Researcher: The target is a tail assembly chaperone: MNQPMAIDELVSVAQAEAMGELDAPMMAIVLSSEQSYDLPINSLETDADKARWGLILRAAREHVEADAVAVLYPAWTTIRNKKPAKADTGSEPARAVEESDDEPVRGEDPAEPIDTLFVQLHTRDRIYWRGFEQIRDPKHQRIIGFRRIKALSTEYGRDEAPSVTSWLNTLFEPLPDEGQETEVDMELADLLDEPEVSAALYPRQLRALH

The starting design is a 68-residue minibinder: DSWPERPFAEARRRRSAVTVPFPGADGTLIEVEIYPYPRSNLTDEEVLARFRERRRRRRSRRGFRYVR

Predicted complex (target, then binder):
Amino acid sequence: MNQPMAIDELVSVAQAEAMGELDAPMMAIVLSSEQSYDLPINSLETDADKARWGLILRAAREHVEADAVAVLYPAWTTIRNKKPAKADTGSEPARAVEESDDEPVRGEDPAEPIDTLFVQLHTRDRIYWRGFEQIRDPKHQRIIGFRRIKALSTEYGRDEAPSVTSWLNTLFEPLPDEGQETEVDMELADLLDEPEVSAALYPRQLRALH
Amino acid sequence: DSWPERPFAEARRRRSAVTVPFPGADGTLIEVEIYPYPRSNLTDEEVLARFRERRRRRRSRRGFRYVR
């Protein structure tokens, strides 16, 4: 299986792209058996951005017949453990406990957001996540290092993914054949024509060394 | 403040985070909220131009060392 090797390589790439920057670049890497394509991502801030890029990357994956797609981006991240909070049962006041007015509880203190660099690797069968805290020079705030966040290192099968929470869960599904994807196709064609995108050197195939 | 503050509080209020349930040590799920950084109002062409410039400045050998 070459995915574990690919994720370690992609982590190295992501960290190298971010090193020395104020803002780590957002990008995707579409990996075919012959070539890799580096696609710059302009924004993942809104749900519309994520949906748009989900479609673009699905189209790219299909267009170049990719085996894998990676996405690299910086983010604020909060981590919250869902522990059973009801050590006390309903012996609370009969007031019906207007605790139900608890919007999604973020705890007493909001979880401290972590300045994180994410690497996601998607294959047909599995999804891999790696997350790293970005360490910045206190004087100029440029990224100078990374600290692994073990809680953000995970992997699972695509069929096990909670489909409602990931904008890339459909990455390996066929494109819709409807015309509303025309704008996405045009944007993809423009991106693939850019020299910096199409000039990415592809990894040497380990099989070619046999 | 030399670090441009990223508007985490604003992103959180808009509820535009990606929520991903990660497996926890005891089999329960860990709720991870991910708020990708806001970007400027650059067009796709301007984003590509900055991507190109950044790669040239890095003197990156990524493509040449991208082996496996």
């Amino acid at each position: 299986m070459n995915q574990p090797m690919a994720i370690d390589e992609l982590v190295s790439v992501a960290q190298a792209e971010a090193m020395g920057e104020l803002d780590a670049p957002m990008m995707a890497i579409v990996l075919s058996s012959e070539q890799s394509y580096d696609l710059p991502i302009n924004s993942l801030e809104t749900d519309a951005d994520k949906a748009r890029w989900g479609l673009i990357l699905r189209a790219a994956r299909e267009h170049v017949e990719a085996d894998a797609v990676a996405v690299l981006y910086p983010a604020w991240t909060t981590i919250r453990n869902k522990k059973p909070a009801k050590a006390d049962t309903g012996s609370e006041p009969a007031r019906a406990v207007e605790e139900s007015d608890d919007e999604p509880v973020r705890g007493e203190d909001p979880a401290e957001p972590i300045d994180t660099l994410f690497v996601q690797l998607h294959t047909r069968d599995r999804i891999y996540w790696r997350g790293f805290e970005q360490i910045r020079d206190p004087k100029h705030q440029r990224i100078i290092g990374f600290r692994r966040i073990k809680a953000l290192s995970t992997e699972y099968g695509r069929d096990e993914a909670p489909s409602v929470t990931s904008w890339l869960n459909t990455l390996f599904e066929p494109l819709p054949d409807e015309g509303q994807e025309t704008e996405v196709d045009m944007e993809l064609a423009d991106l693939l024509d850019e020299p910096e995108v199409s000039a990415a050197l592809y990894p040497r195939q380990l099989r070619a060394l046999h | 403040d030399s670090w441009p503050e990223r508007p985490f509080a604003e992103a959180r209020r808009r509820r535009s985070a990606v929520t991903v349930p990660f497996p926890g040590a005891d089999g329960t799920l860990i709720e991870v909220e991910i708020y990708p950084y806001p970007r400027s109002n650059l067009t796709d062409e301007e984003v590509l131009a900055r991507f190109r410039e950044r790669r040239r400045r890095r003197r990156s050998r990524r493509g040449f060392r991208y082996v496996r």

Where do they meet?

Modeller: The binder's second strand pairs with the target strand running through Trp76, Thr78 and Arg80, and both binder strands cover hydrophobic target residues around Trp129. The first helix leans on the target's Trp76, while the second offers arginines to its acidic Glu17, Asp38 and Glu194. These structures, and every gain, loss or unchanged result, are computed estimates rather than measurements.

Researcher: Call the best design so far the reference. With binder aspartate 44 to leucine and valine 67 to arginine, does the variant hold on as well as before?

Modeller: Yes, about as well in the prediction, so the reference stays. In the second helix, position 44 trades a hydrogen bond with target Asn42 for nonpolar contact with Leu191, which may compensate. Binder Arg67 finds no stable partner, and the binder shifts.

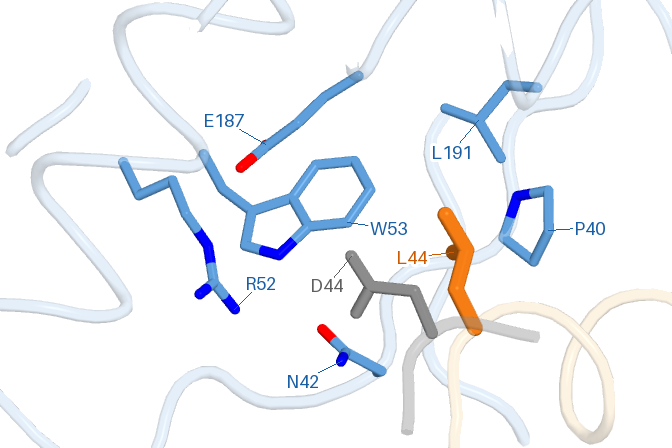
Aspartate 44 to leucine near target Asn42 and Leu191, with the old side chain gray, the new one orange and target residues blue. Each close-up shows one of several predicted models, with close polar atoms joined by dashes; the discussion ignores those that don't recur across predictions.

Researcher: Does leucine 48 to tryptophan, with valine 67 to phenylalanine, weaken binding?

Modeller: No, it strengthens predicted binding, and this becomes the reference. In the second helix, Leu48 only grazes the target, whereas tryptophan rests against its Pro40, Leu191 and Val197. In the binder's tail, Phe67 reaches target Leu31. Larger rings plausibly fill unused space, though the credit cannot be divided.

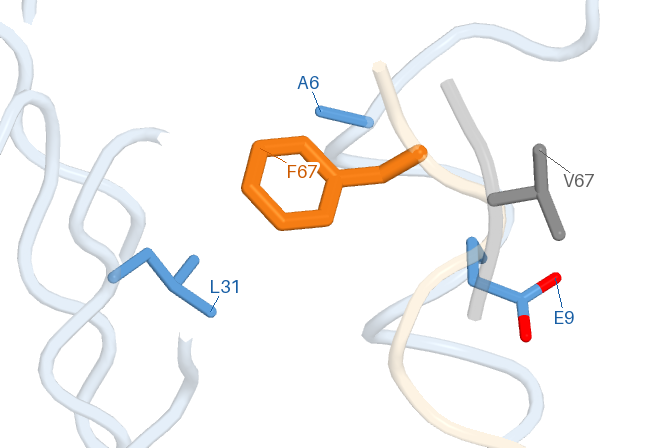
Valine 67 to phenylalanine near target Glu9 and Leu31, with the old binder laid onto the new pose.

Researcher: Does phenylalanine 51 to lysine, with arginine 65 to isoleucine, hurt or help?

Modeller: It hurts predicted binding. The second helix's Phe51 lies against target Asp38, Pro40 and Glu196. Lysine forms salt bridges with Glu17 and Asp38 but leaves Pro40, while binder position 65 exchanges target Tyr202 for Glu9. The new charge pairs apparently cannot repay the lost packing, and either change could be responsible.

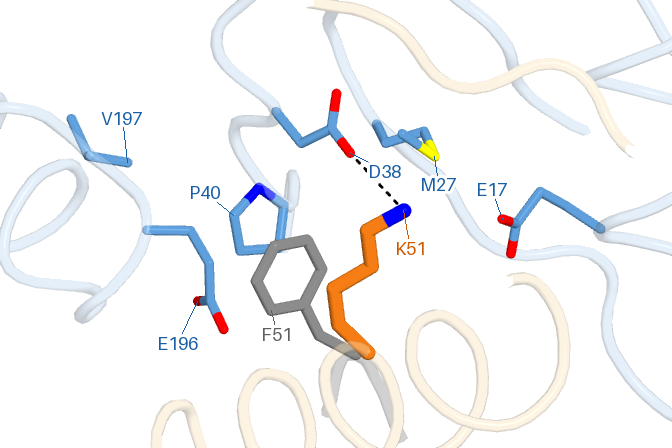
Phenylalanine 51 to lysine among target Glu17, Met27, Asp38 and Pro40.

Researcher: Does the variant with just arginine 65 to proline hold on as well as the reference?

Modeller: No, it is predicted to hold less well. This tail position loses its contact with target Tyr202 and gains nothing steady. Isoleucine loses it too, suggesting that the contact matters, although proline may also constrain the backbone.

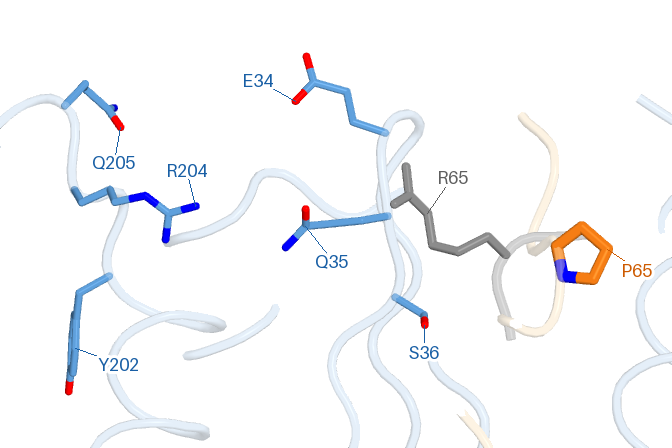
Arginine 65 to proline near target Ser36 and Tyr202.

Researcher: Does glutamate 5 to arginine, with tyrosine 66 to lysine, weaken binding?

Modeller: No, modelled binding looks unaffected, and neither is kept. In the first helix, Arg5 gains contact with target Trp76 and a salt bridge to Asp115, but it also approaches the target's positive Arg136, which may cancel the benefit. In the tail, position 66 loses only a glancing contact with target Glu9.

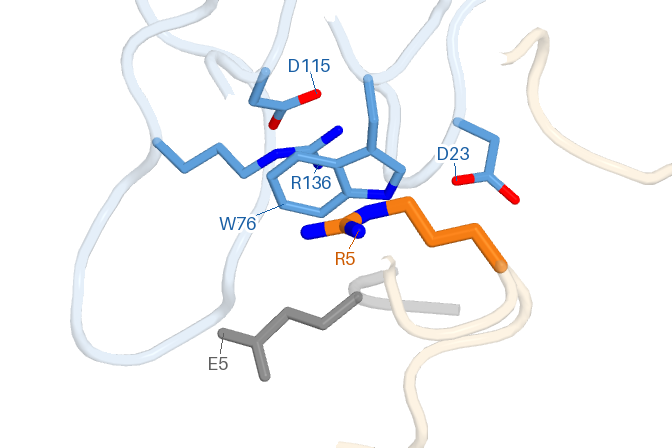
Glutamate 5 to arginine near target Trp76, Asp115 and Arg136, with the old binder laid onto the new pose.

Researcher: Tell me whether glutamate 33 to tyrosine, with phenylalanine 51 to leucine, hurts or helps.

Modeller: It hurts predicted binding greatly, and the binder can no longer be placed reliably. In the reference, Glu33 on the second strand hydrogen-bonds to target Thr78 and pairs with Arg80's charge, while binder Phe51 covers target Asp38 and Pro40. Disturbing both regions may be too much, but the new contacts are unknown.

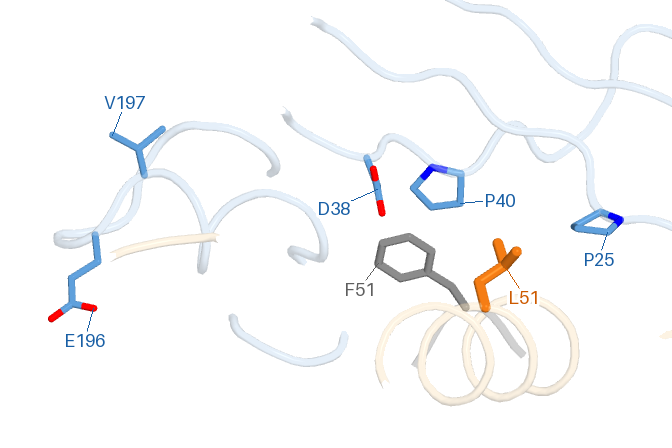
Phenylalanine 51 to leucine near target Asp38, Pro40 and Glu196.

Researcher: With glutamate 31 to aspartate and glutamate 33 to asparagine, does the variant still hold on as well?

Modeller: Yes, about as well by the estimate, so the reference stands. Both positions keep their backbone hydrogen bonds, to target Arg80 and Thr78 respectively. Asparagine also retains the additional bond to Thr78, though the salt bridge to Arg80 goes. Strand pairing seems to matter more here than charge.

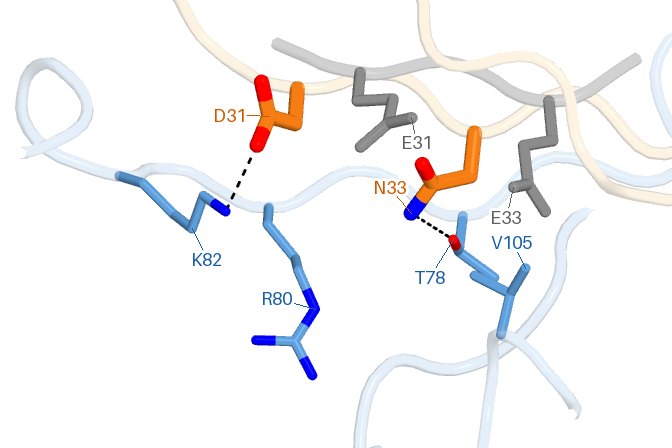
Glutamate 31 to aspartate and glutamate 33 to asparagine beside target Thr78, Arg80 and Lys82.

Researcher: Does arginine 52 to histidine, with phenylalanine 64 to histidine, weaken binding?

Modeller: Yes, sharply in the prediction, leaving no trustworthy bound arrangement. The second helix's Arg52 forms a salt bridge with target Glu196, which a shorter, mostly neutral histidine would struggle to replace. Binder Phe64 has no lasting target contact but might support the fold, so the cause stays open.

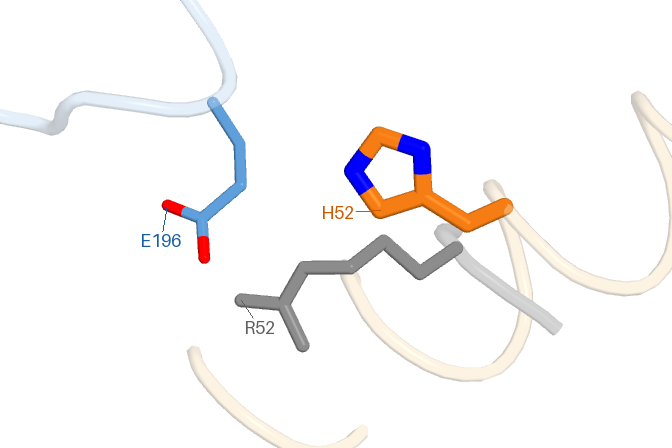
Arginine 52 to histidine beside target Glu196.

Researcher: Does arginine 15 to threonine hurt or help?

Modeller: It helps predicted binding greatly, giving a new reference. Arginine, in the loop after the first helix, has no steady partner. Threonine nestles against target Glu45, and binder Ser16 now pairs backbone to backbone with Glu45 and touches Thr46. The small branched side chain may let the loop seat better.

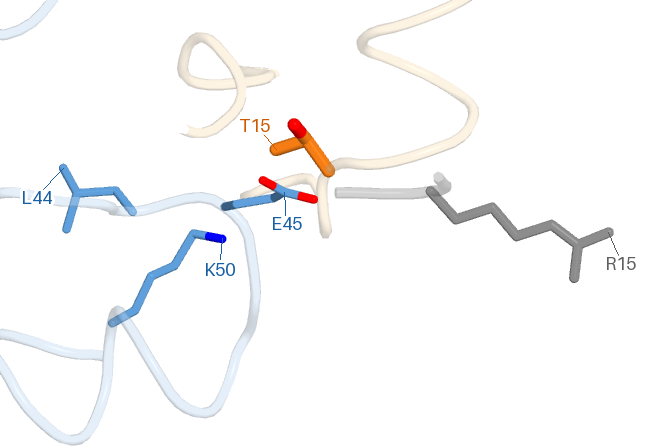
Arginine 15 to threonine near target Leu44, Glu45 and Lys50, with the old binder laid onto the new pose.

Researcher: Does the proline 21 to leucine variant hold on as well as before?

Modeller: Yes, its predicted hold is similar, and it is not kept. On the first strand, proline skims target Val164, while leucine contacts Pro162. That exchange appears to offer little.

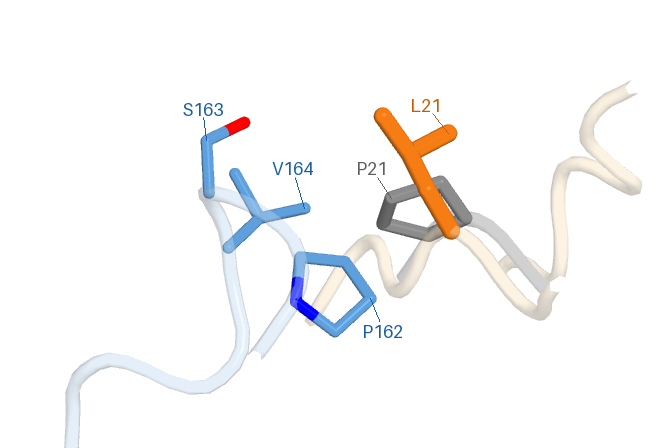
Proline 21 to leucine beside target Pro162 and Val164.

Researcher: Does phenylalanine 8 to proline, with phenylalanine 22 to isoleucine, weaken binding?

Modeller: Yes, predicted binding falls steeply. Position 8 in the first helix loses target Trp76, Thr78 and Pro113. Position 22 on the first strand keeps target Thr154 but loses Trp129 and Leu152, and the binder shifts. Both missing rings could contribute, and proline may also distort the helix.

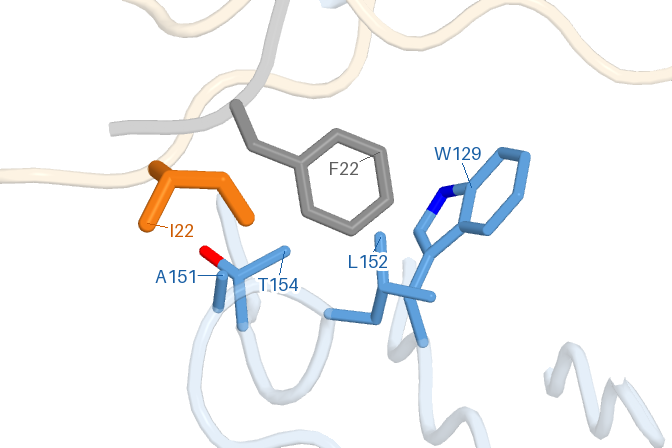
Phenylalanine 22 to isoleucine near target Trp129, Leu152 and Thr154.

Researcher: Say whether isoleucine 34 to valine hurts or helps.

Modeller: It hurts computed binding. From the second strand, isoleucine touches both Phe118 and Trp129 of the target. Valine, one carbon smaller, reaches only Phe118, and the pose moves. This hydrophobic patch seems to need the extra length.

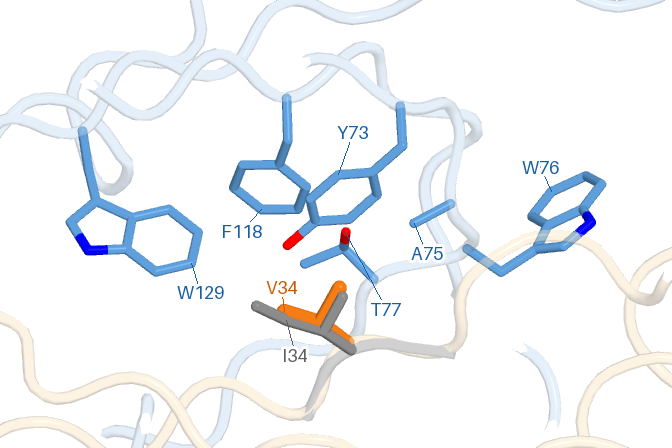
Isoleucine 34 to valine near target Phe118 and Trp129.

Researcher: With leucine 29 to proline, does the binder hold on as well?

Modeller: Yes, about equally in the model, so the reference is unchanged. Either residue at this second-strand position only brushes target Lys82, so there is probably little packing to lose.

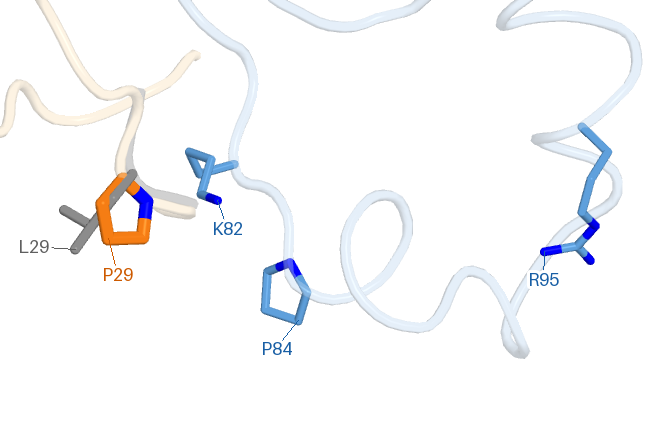
Leucine 29 to proline near target Lys82 and Pro84.

Researcher: Does phenylalanine 8 to methionine, with phenylalanine 51 to leucine, weaken binding?

Modeller: Yes, the predicted loss is large. Methionine keeps target Trp76 and Pro113 but loses Thr78, while leucine keeps Asp38 and Pro40 and adds Met27. Binder Arg52 also loses its salt bridge to target Glu194. These modest differences do not fully explain the drop; flat rings may fit better at one or both positions.

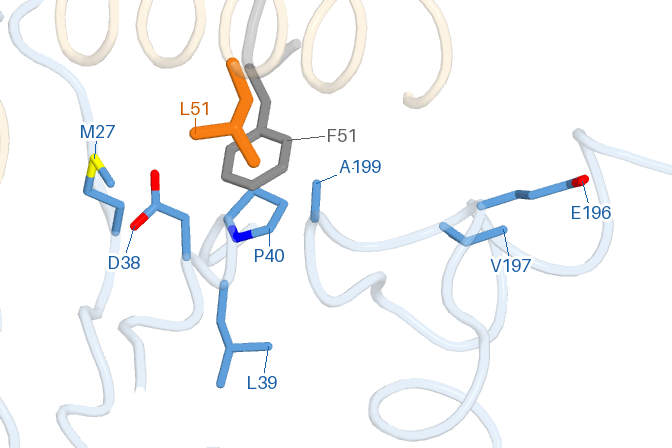
Phenylalanine 51 to leucine among target Met27, Asp38 and Pro40.

Researcher: Does arginine 6 to tryptophan hurt or help?

Modeller: Neither, by the prediction, so arginine stays. This first-helix position loses its salt bridge to target Asp23 but keeps its backbone hydrogen bond to Trp76. The bridge may be dispensable, or offset by binder Pro38 gaining contact with target Glu45.

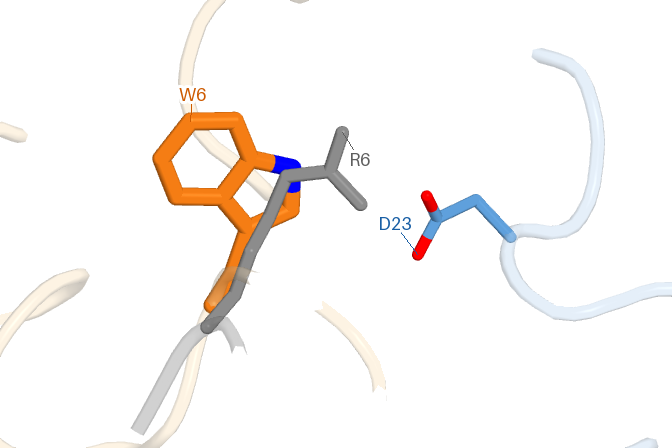
Arginine 6 to tryptophan beside target Asp23.

Researcher: Does the proline 7 to arginine variant still hold on as well?

Modeller: Yes, it is predicted to hold even better, and becomes the reference. Proline scarcely reaches target Trp76. Arginine lies against that ring and takes over the salt bridge to target Asp23 from binder Arg6, which also loses its backbone bond. Supplying packing and charge together may explain the gain.

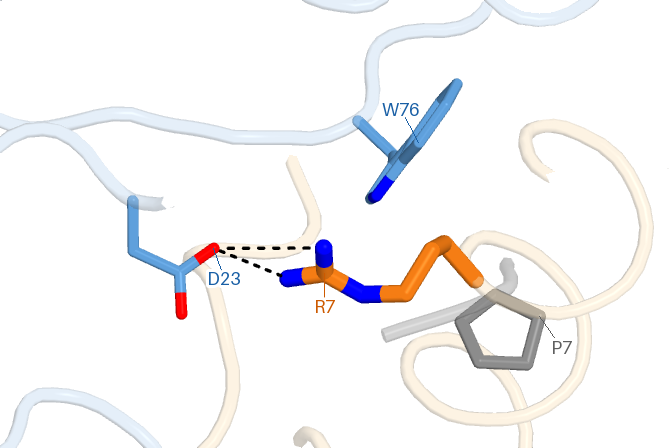
Proline 7 to arginine beside target Asp23 and Trp76.

Researcher: Which design comes out best overall?

Modeller: The one carrying proline 7 to arginine, arginine 15 to threonine, leucine 48 to tryptophan and valine 67 to phenylalanine. It has a confidently modelled interface and is predicted to bind far better than the start: DSWPERRFAEARRRTSAVTVPFPGADGTLIEVEIYPYPRSNLTDEEVWARFRERRRRRRSRRGFRYFR

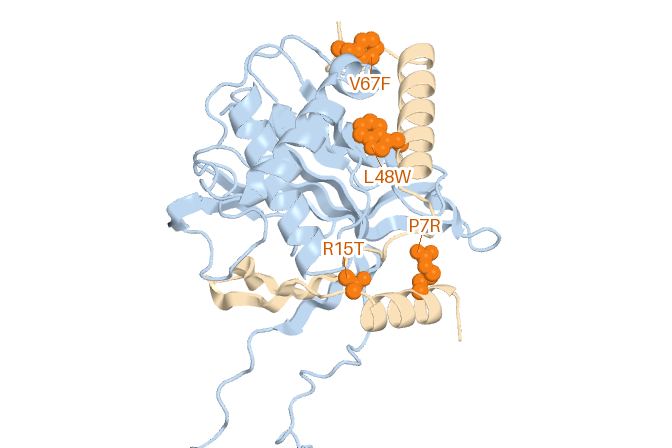
The final complex, with the target pale blue, the binder pale orange and side chains that differ from the start as orange spheres.

Researcher: What does this target want from a binder?

Modeller: The predictions favor backbone pairing through binder positions 31, 33 and 35, supported by large hydrophobic side chains: Phe22 and Ile34 around target Trp129, Phe8 on target Trp76, and Trp48 and Phe51 around target Pro40. They also favor a compact threonine at 15 against target Glu45, and arginines facing acidic patches, at 7 and along the second helix. The evidence for binder positions 8, 22, 48, 51, 52 and 67 comes only from paired changes.

They disfavor shortening Ile34, putting proline at 65, and combinations that remove the interface phenylalanines or Arg52. Lightly engaged positions such as 21 and 29 tolerate the substitutions tried, and an added salt bridge is no guarantee of better predicted binding when packing is lost or a like charge sits nearby.